Mutating a minibinder against a putative Heliobacteriaceae phosphatase

The starting design was a 65-residue minibinder whose three helices rested against a putative protein serine/threonine phosphatase from Heliobacteriaceae. All the structures and effects on binding described here came from computer prediction, not from measurement in a laboratory.

Target sequence, possibly a single domain of the protein: MKCPVQSIVRTDVGRVRKTNEDSYLIDCDDGLFVVADGMGGHEAGEVASALAVKAIASYWQEEREKAKGIHELEIACQKANYQIYQESQKNPKLSGMGTTVTALFVSQGSLMIAHVGDSRAYKMSLGKLHQLTLDHSFVEEMVRQGKITKEEAQAHPQRNVITRALGTHAEVKVDLIEEKWAYEDLVLLCTDGLTNLVTEQEIEEVFKIMVQPFQRDVLEKSADRLMELVLERGGHDNVTFLILWHEDQEGWSQ

Starting binder sequence: MTLEQKKEQVKEIYETYKEYLKEIGEEKGERFRFLLVKYFEKEDATDEELDELGDLYRELWEASQ

The binder's first helix lay along the target loop running from His156 to Val161. Its second helix set Phe40 against the target's Phe138 and Val161, while its third covered the target's Phe138, Met142 and Ile148 and formed salt bridges with Lys147. Each trial altered the working design, meaning the best design up to that point.

In the first trial, the binder with Asp55→Gly was predicted to underperform the working design. Asp55, in the third helix, had formed a salt bridge with the target's Lys147, and the variant could not be placed reliably. Glycine removes the charge and tends to destabilize helices, and either could have contributed. Asp55 stayed.

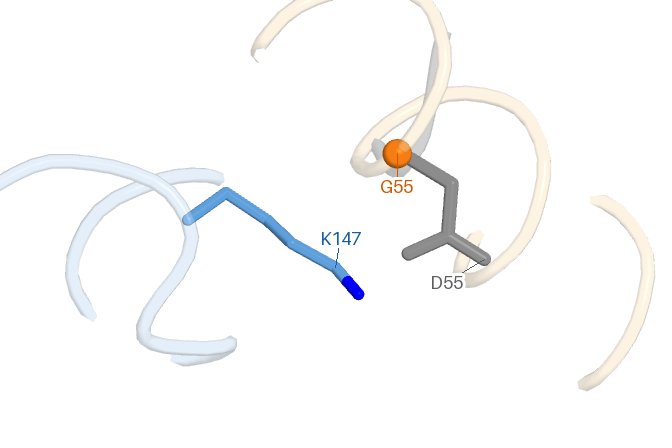
Asp55→Gly beside the target's Lys147, with the old side chain gray, the new one orange and target residues blue, as in all the close-ups. Throughout, dashed lines are the polar contacts of just the one model drawn; the description keeps to bonds found in a majority of the models.

Introduced into the working design, Met1→Gln produced essentially no change in predicted binding. Both residues at this loop position hydrogen-bonded to the target's Gly96 backbone to backbone, which probably explains why the side chain mattered little. The binder's Trp61 lost contact with the target's Ile148 at no evident cost. Met1 was kept.

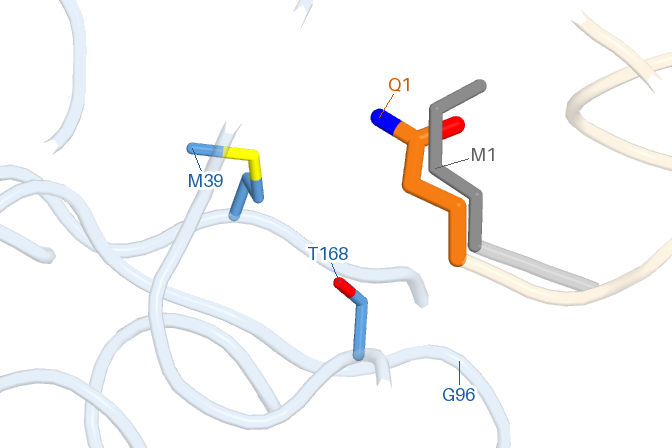
Met1→Gln with the target's Met39, Gly96 and Thr168.

When it came to Phe40→Met, predicted binding got worse. The second-helix ring had rested on the target's Phe138 and Val161, and with methionine no dependable pose emerged. A flexible chain, though also hydrophobic, may be a poor substitute for a flat ring here. The mutation was dropped.

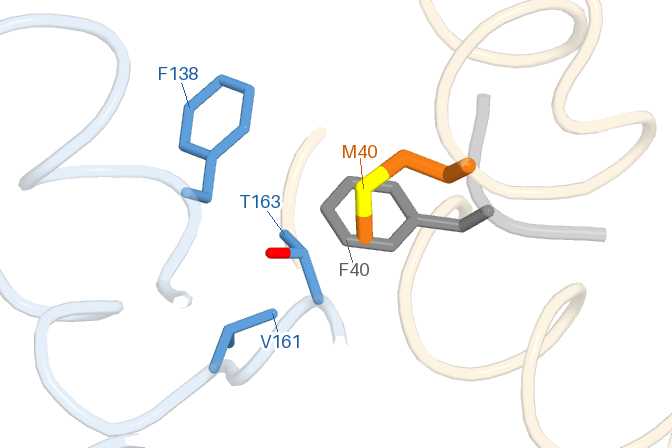
Phe40→Met with the target's Phe138, Val161 and Thr163.

The Phe40→Tyr variant's predicted grip on the target was looser than before, and its position was uncertain. Tyrosine keeps the ring but adds a hydroxyl, which may have been too bulky or polar beside the target's Phe138 and Val161. Phe40 remained.

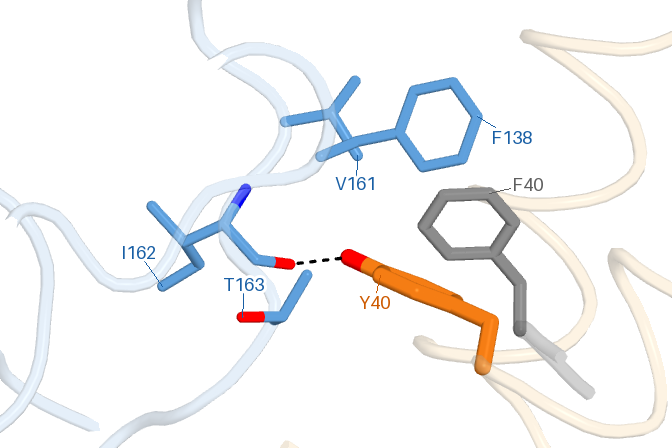
Phe40→Tyr with the target's Phe138, Val161, Ile162 and Thr163.

The binder with Ile24→Leu and Gly54→Ala was predicted to bind less well than the working design. Ile24, in the first helix, had no consistent target contact, and Gly54, in the third, only grazed the target's Met142, Gln145 and Lys147. These sparse contacts did not explain the result, and the variant had no reliable pose. Neither mutation was kept.

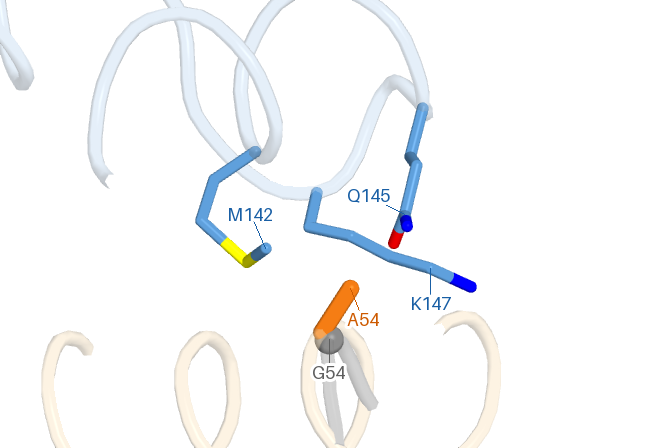
Gly54→Ala, with the variant overlaid on the earlier pose, near the target's Met142, Gln145 and Lys147.

Introducing Thr2→Val left predicted binding about level. This loop residue shifted from the target's Ser95 to Gly96. The binder's Gln5 also gained contact with the target's Gly96, and the backbone of its Met1 hydrogen-bonded to the target's Thr168, but these additions brought no clear benefit. Thr2 stayed.

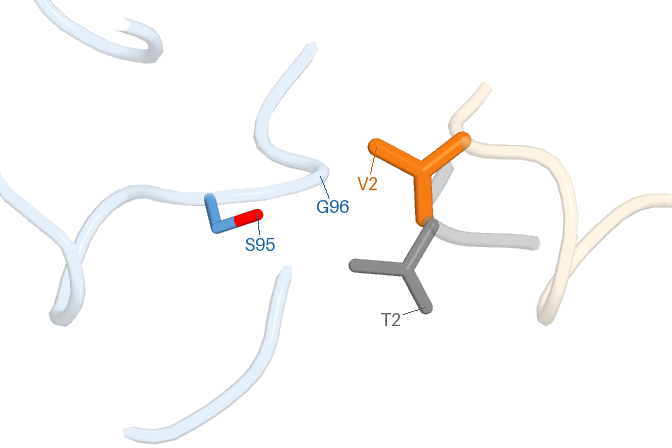
Thr2→Val with the target's Ser95 and Gly96.

With Lys6→Leu, predicted binding got much worse. Lys6, in the first helix, had only brushed the target's His169, yet the variant had no trustworthy placement. So faint a contact does not account for so large a loss. Lys6 was retained.

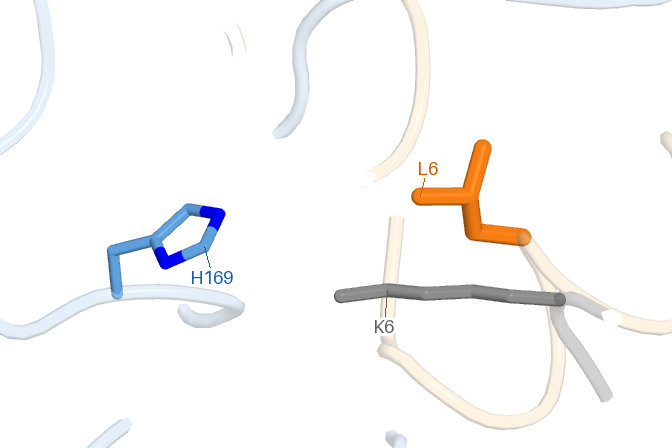
Lys6→Leu near the target's His169.

The variant carrying Tyr57→Thr and Arg58→Ser had a far tighter predicted grip than before. In the third helix, Thr57 kept the tyrosine's contacts with the target's Phe138 and Met142 but gave up packing and hydrogen bonding with His156. Ser58 only skimmed the target's Lys147, where arginine had rested. The binder's Tyr17 traded its hydrogen bond to the target's His156 for packing on Gln158. The binder's Asp55 added packing against the target's Lys147, and its Gln9 left the target's Val161.

Smaller side chains may have let the helices settle better, and removing arginine may have eased repulsion from the target's lysine, but neither mutation could be credited alone. Both entered the working design.

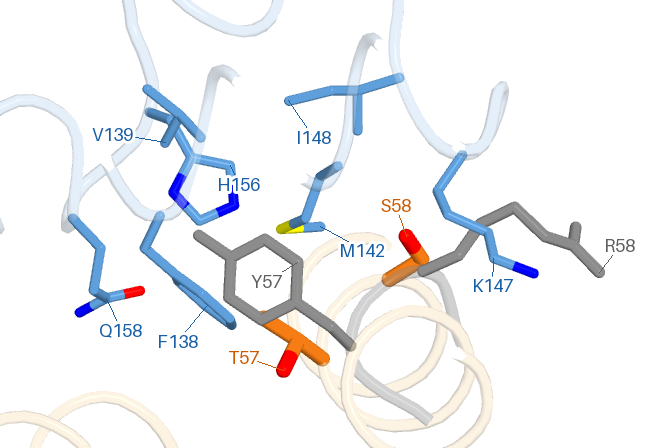
Tyr57→Thr and Arg58→Ser with the target's Phe138, Met142, Lys147, His156 and Gln158.

The binder with Met1→Asn and Asp55→Trp was predicted to fall far short of the working design. It adopted a different pose, losing Met1's backbone bond to the target's Gly96 and Asp55's salt bridge to the target's Lys147. Asn1 now grazed the target's Arg144, and Trp55 the target's Pro157 and Gln158. Losing the acid was a plausible cause, given the earlier glycine result, but was not isolated. Both mutations were discarded.

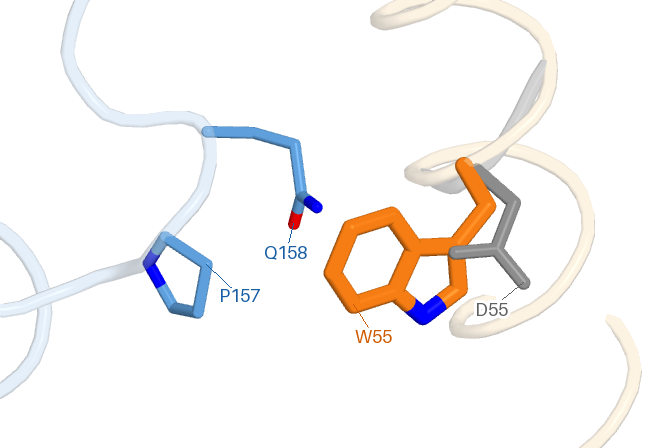
Asp55→Trp near the target's Pro157 and Gln158, with the earlier binder overlaid on the variant's pose.

Introduced into the working design, Leu50→Lys produced a gain in predicted binding. Leu50, in the third helix, had lain against the target's Glu141 and made a backbone hydrogen bond to its Gln145. Lysine only brushed both, while the binder's Tyr39 gained a hydrogen bond to that glutamate. A positive charge may suit this acidic spot better than leucine, although no salt bridge appeared. Lys50 was carried forward.

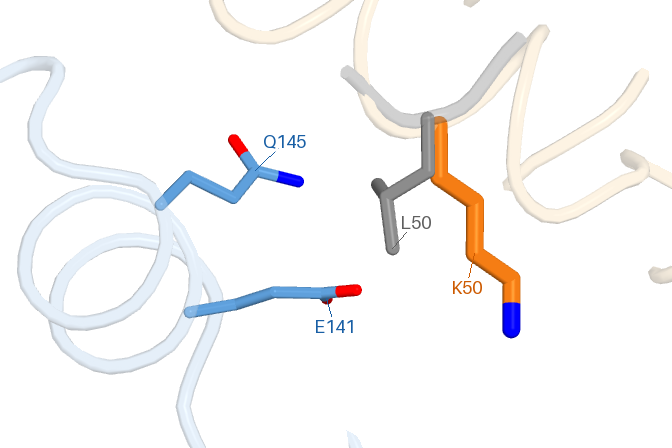
Leu50→Lys with the target's Glu141 and Gln145.

When it came to Thr57→Leu, predicted binding got far worse. Leucine kept the contacts with the target's Phe138 and Met142 and also reached His156, but the binder's Tyr17 stopped packing on the target's Gln158. The extra bulk may have disturbed the seating of the first helix. Thr57 stayed.

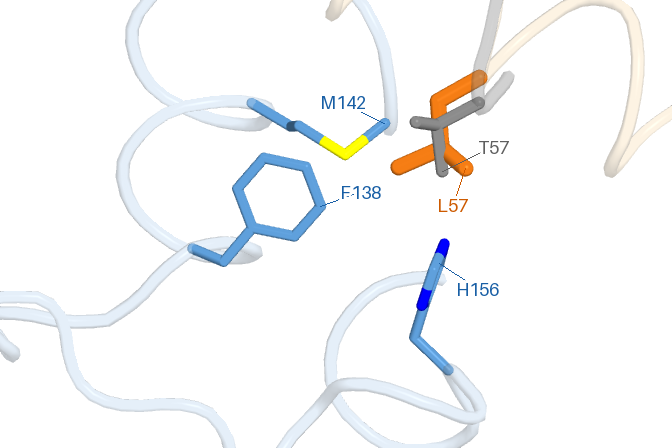
Thr57→Leu with the target's Phe138, Met142 and His156.

The Tyr17→Thr variant's modelled grip was much looser than before. Tyr17, in the first helix, had both leaned on and hydrogen-bonded to the target's Gln158, and the variant found no convincing pose. Threonine has a hydroxyl too, but was probably too short to do the same job. Tyr17 was kept.

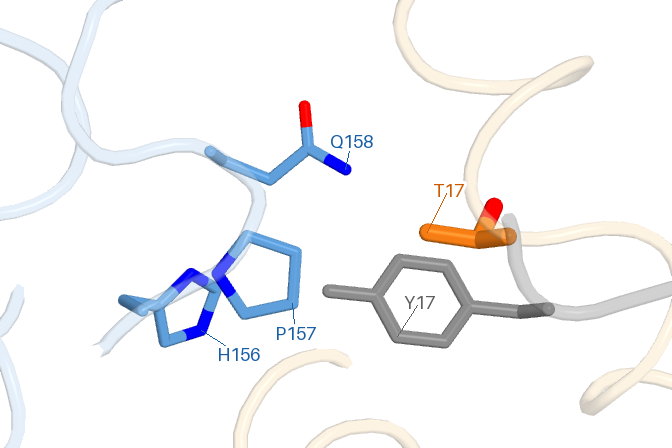
Tyr17→Thr with the target's His156, Pro157 and Gln158.

The binder with Gly54→Phe was predicted to outbind the working design. Where glycine had hardly reached the target, the ring nestled against the target's Phe138, Glu141, Met142, Gln145 and Lys147. It apparently filled vacant space, covering hydrophobic side chains and the nonpolar stems of polar ones. Phe54 joined the working design.

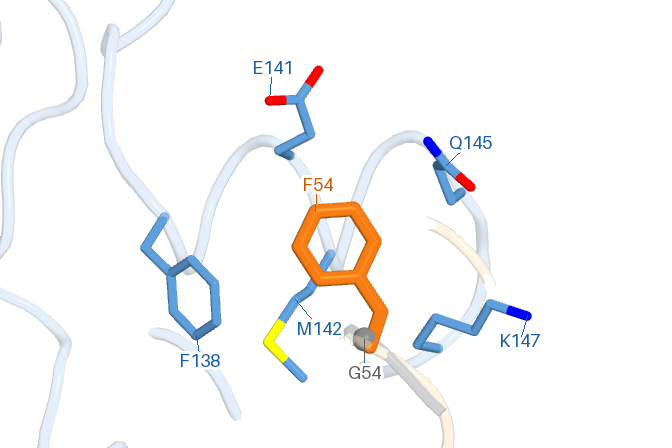
Gly54→Phe with the target's Phe138, Glu141, Met142, Gln145 and Lys147.

Introduced together, Asp51→Leu and Phe54→Tyr produced no appreciable net change in predicted binding. In the third helix, Leu51 exchanged a salt bridge with the target's Lys147 for packing on Gln145. Tyr54 kept the phenylalanine's contacts except with that lysine, and the binder's Tyr39 lost its hydrogen bond to the target's Glu141. Both mutations may have been neutral, or their effects may have cancelled. Neither was adopted.

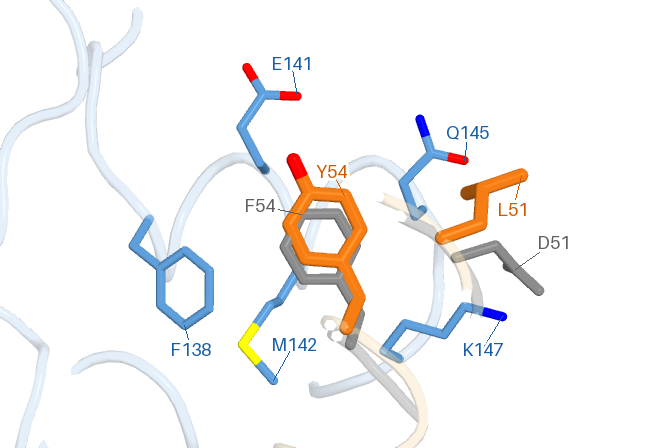
Phe54→Tyr and Asp51→Leu with the target's Phe138, Glu141, Met142, Gln145 and Lys147.

As for Ile13→Tyr, predicted binding got much worse. The larger first-helix residue still touched the target's Gln158 and newly reached Phe138. However, the binder's Thr16 and Tyr17 lost their hydrogen bonds to that glutamine, and Tyr17 lost its packing there too, suggesting that the ring crowded out useful interactions. Ile13 remained.

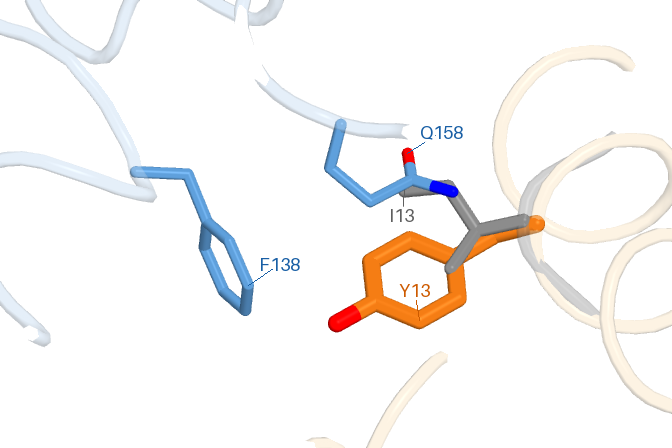
Ile13→Tyr with the target's Phe138 and Gln158.

The variant with Tyr39→Phe and Phe40→Tyr had a far looser predicted grip, and no reliable pose. In the second helix, Tyr39 had packed against the target's Phe138 and Thr163 and hydrogen-bonded to Glu141. The swap removed its hydroxyl and added one at position 40, where tyrosine had already fared poorly, so the cost of Phe39 itself was unclear. Both were dropped.

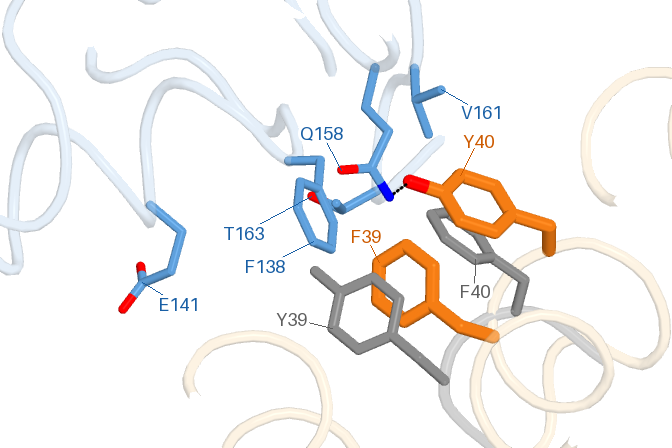
Tyr39→Phe and Phe40→Tyr with the target's Phe138, Glu141, Gln158, Val161 and Thr163.

The binder with Thr16→Ser and Thr57→Phe was predicted to underperform the working design by a wide margin. Ser16 lost threonine's packing on the target's Pro157 and its hydrogen bond to Gln158. Phe57 still met the target's Phe138 and Met142, but the binder's Leu53 lost contact with the target's Phe138, and its Tyr17 no longer packed on the target's Gln158. This echoed the apparent crowding by Leu57, though either mutation could have been responsible. Both threonines stayed.

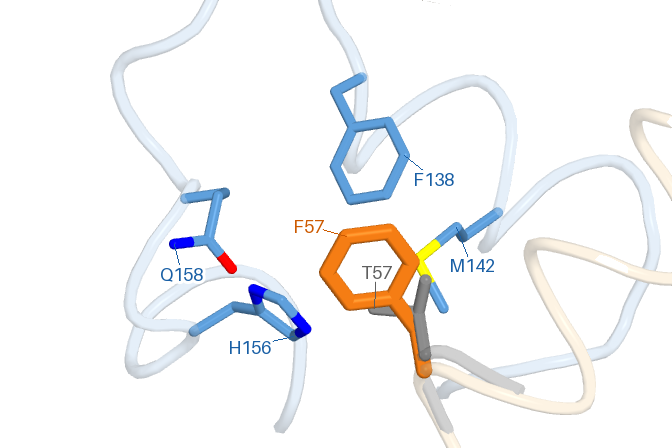
Thr57→Phe with the target's Phe138, Met142, His156 and Gln158.

Introduced into the working design, Tyr17→Phe produced a large loss in predicted binding. The ring gave up packing and hydrogen bonding with the target's Gln158 and rested on Pro157 instead, while the binder's Trp61 lost contact with the target's Glu152. Together with the threonine result, this suggested that position 17 needed both reach and a hydroxyl. Tyr17 was retained.

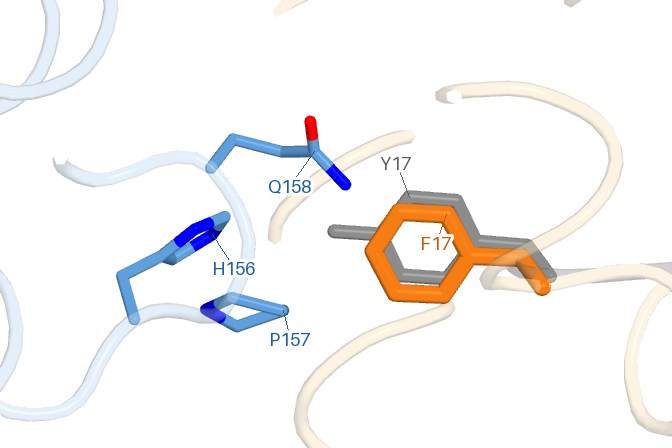
Tyr17→Phe with the target's His156, Pro157 and Gln158.

The best design overall carried Leu50→Lys, Gly54→Phe, Tyr57→Thr and Arg58→Ser, all in the third helix. It was predicted to bind far better than the starting design, with a confidently modelled interface.

Final binder sequence: MTLEQKKEQVKEIYETYKEYLKEIGEEKGERFRFLLVKYFEKEDATDEEKDELFDLTSELWEASQ

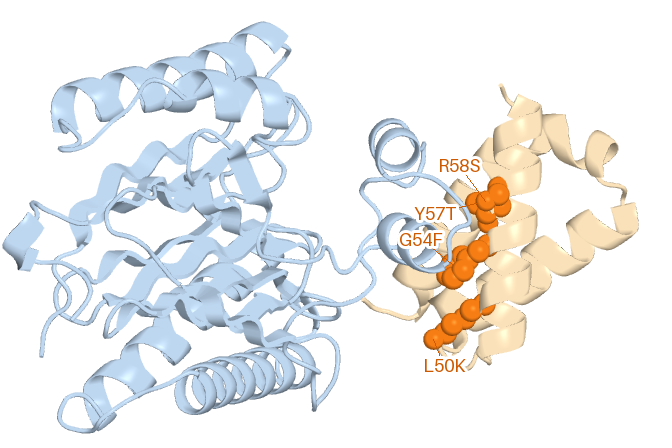
The final complex, with the target pale blue, the binder pale orange and the side chains that differ from the start shown as orange spheres.

The predictions favor a binder that covers the target's hydrophobic patch around Phe138 and Met142 with carefully sized side chains: phenylalanine at binder position 40, an aromatic ring at 54 and a small threonine at 57, which arrived together with serine at 58. The binder's Tyr39 and Leu53 complete that cover, and its Trp61 lies over the target's Ile148 and His156. At the target's Gln158, the predictions favor hydrogen bonds from the binder's Thr16 and Tyr17, with a compact Ile13 alongside. They also favor binder Asp55 facing the target's Lys147, and binder Lys50 near the target's Glu141.

The same predictions argue against added bulk at binder positions 13 and 57, methionine or tyrosine at 40, loss of the acid at 55, and removal of either the ring or the hydroxyl at 17. Leucine at 6 is also best avoided, though the contacts do not show why. On this target, extra contacts appear to be a poor trade when they displace the interactions with its Gln158.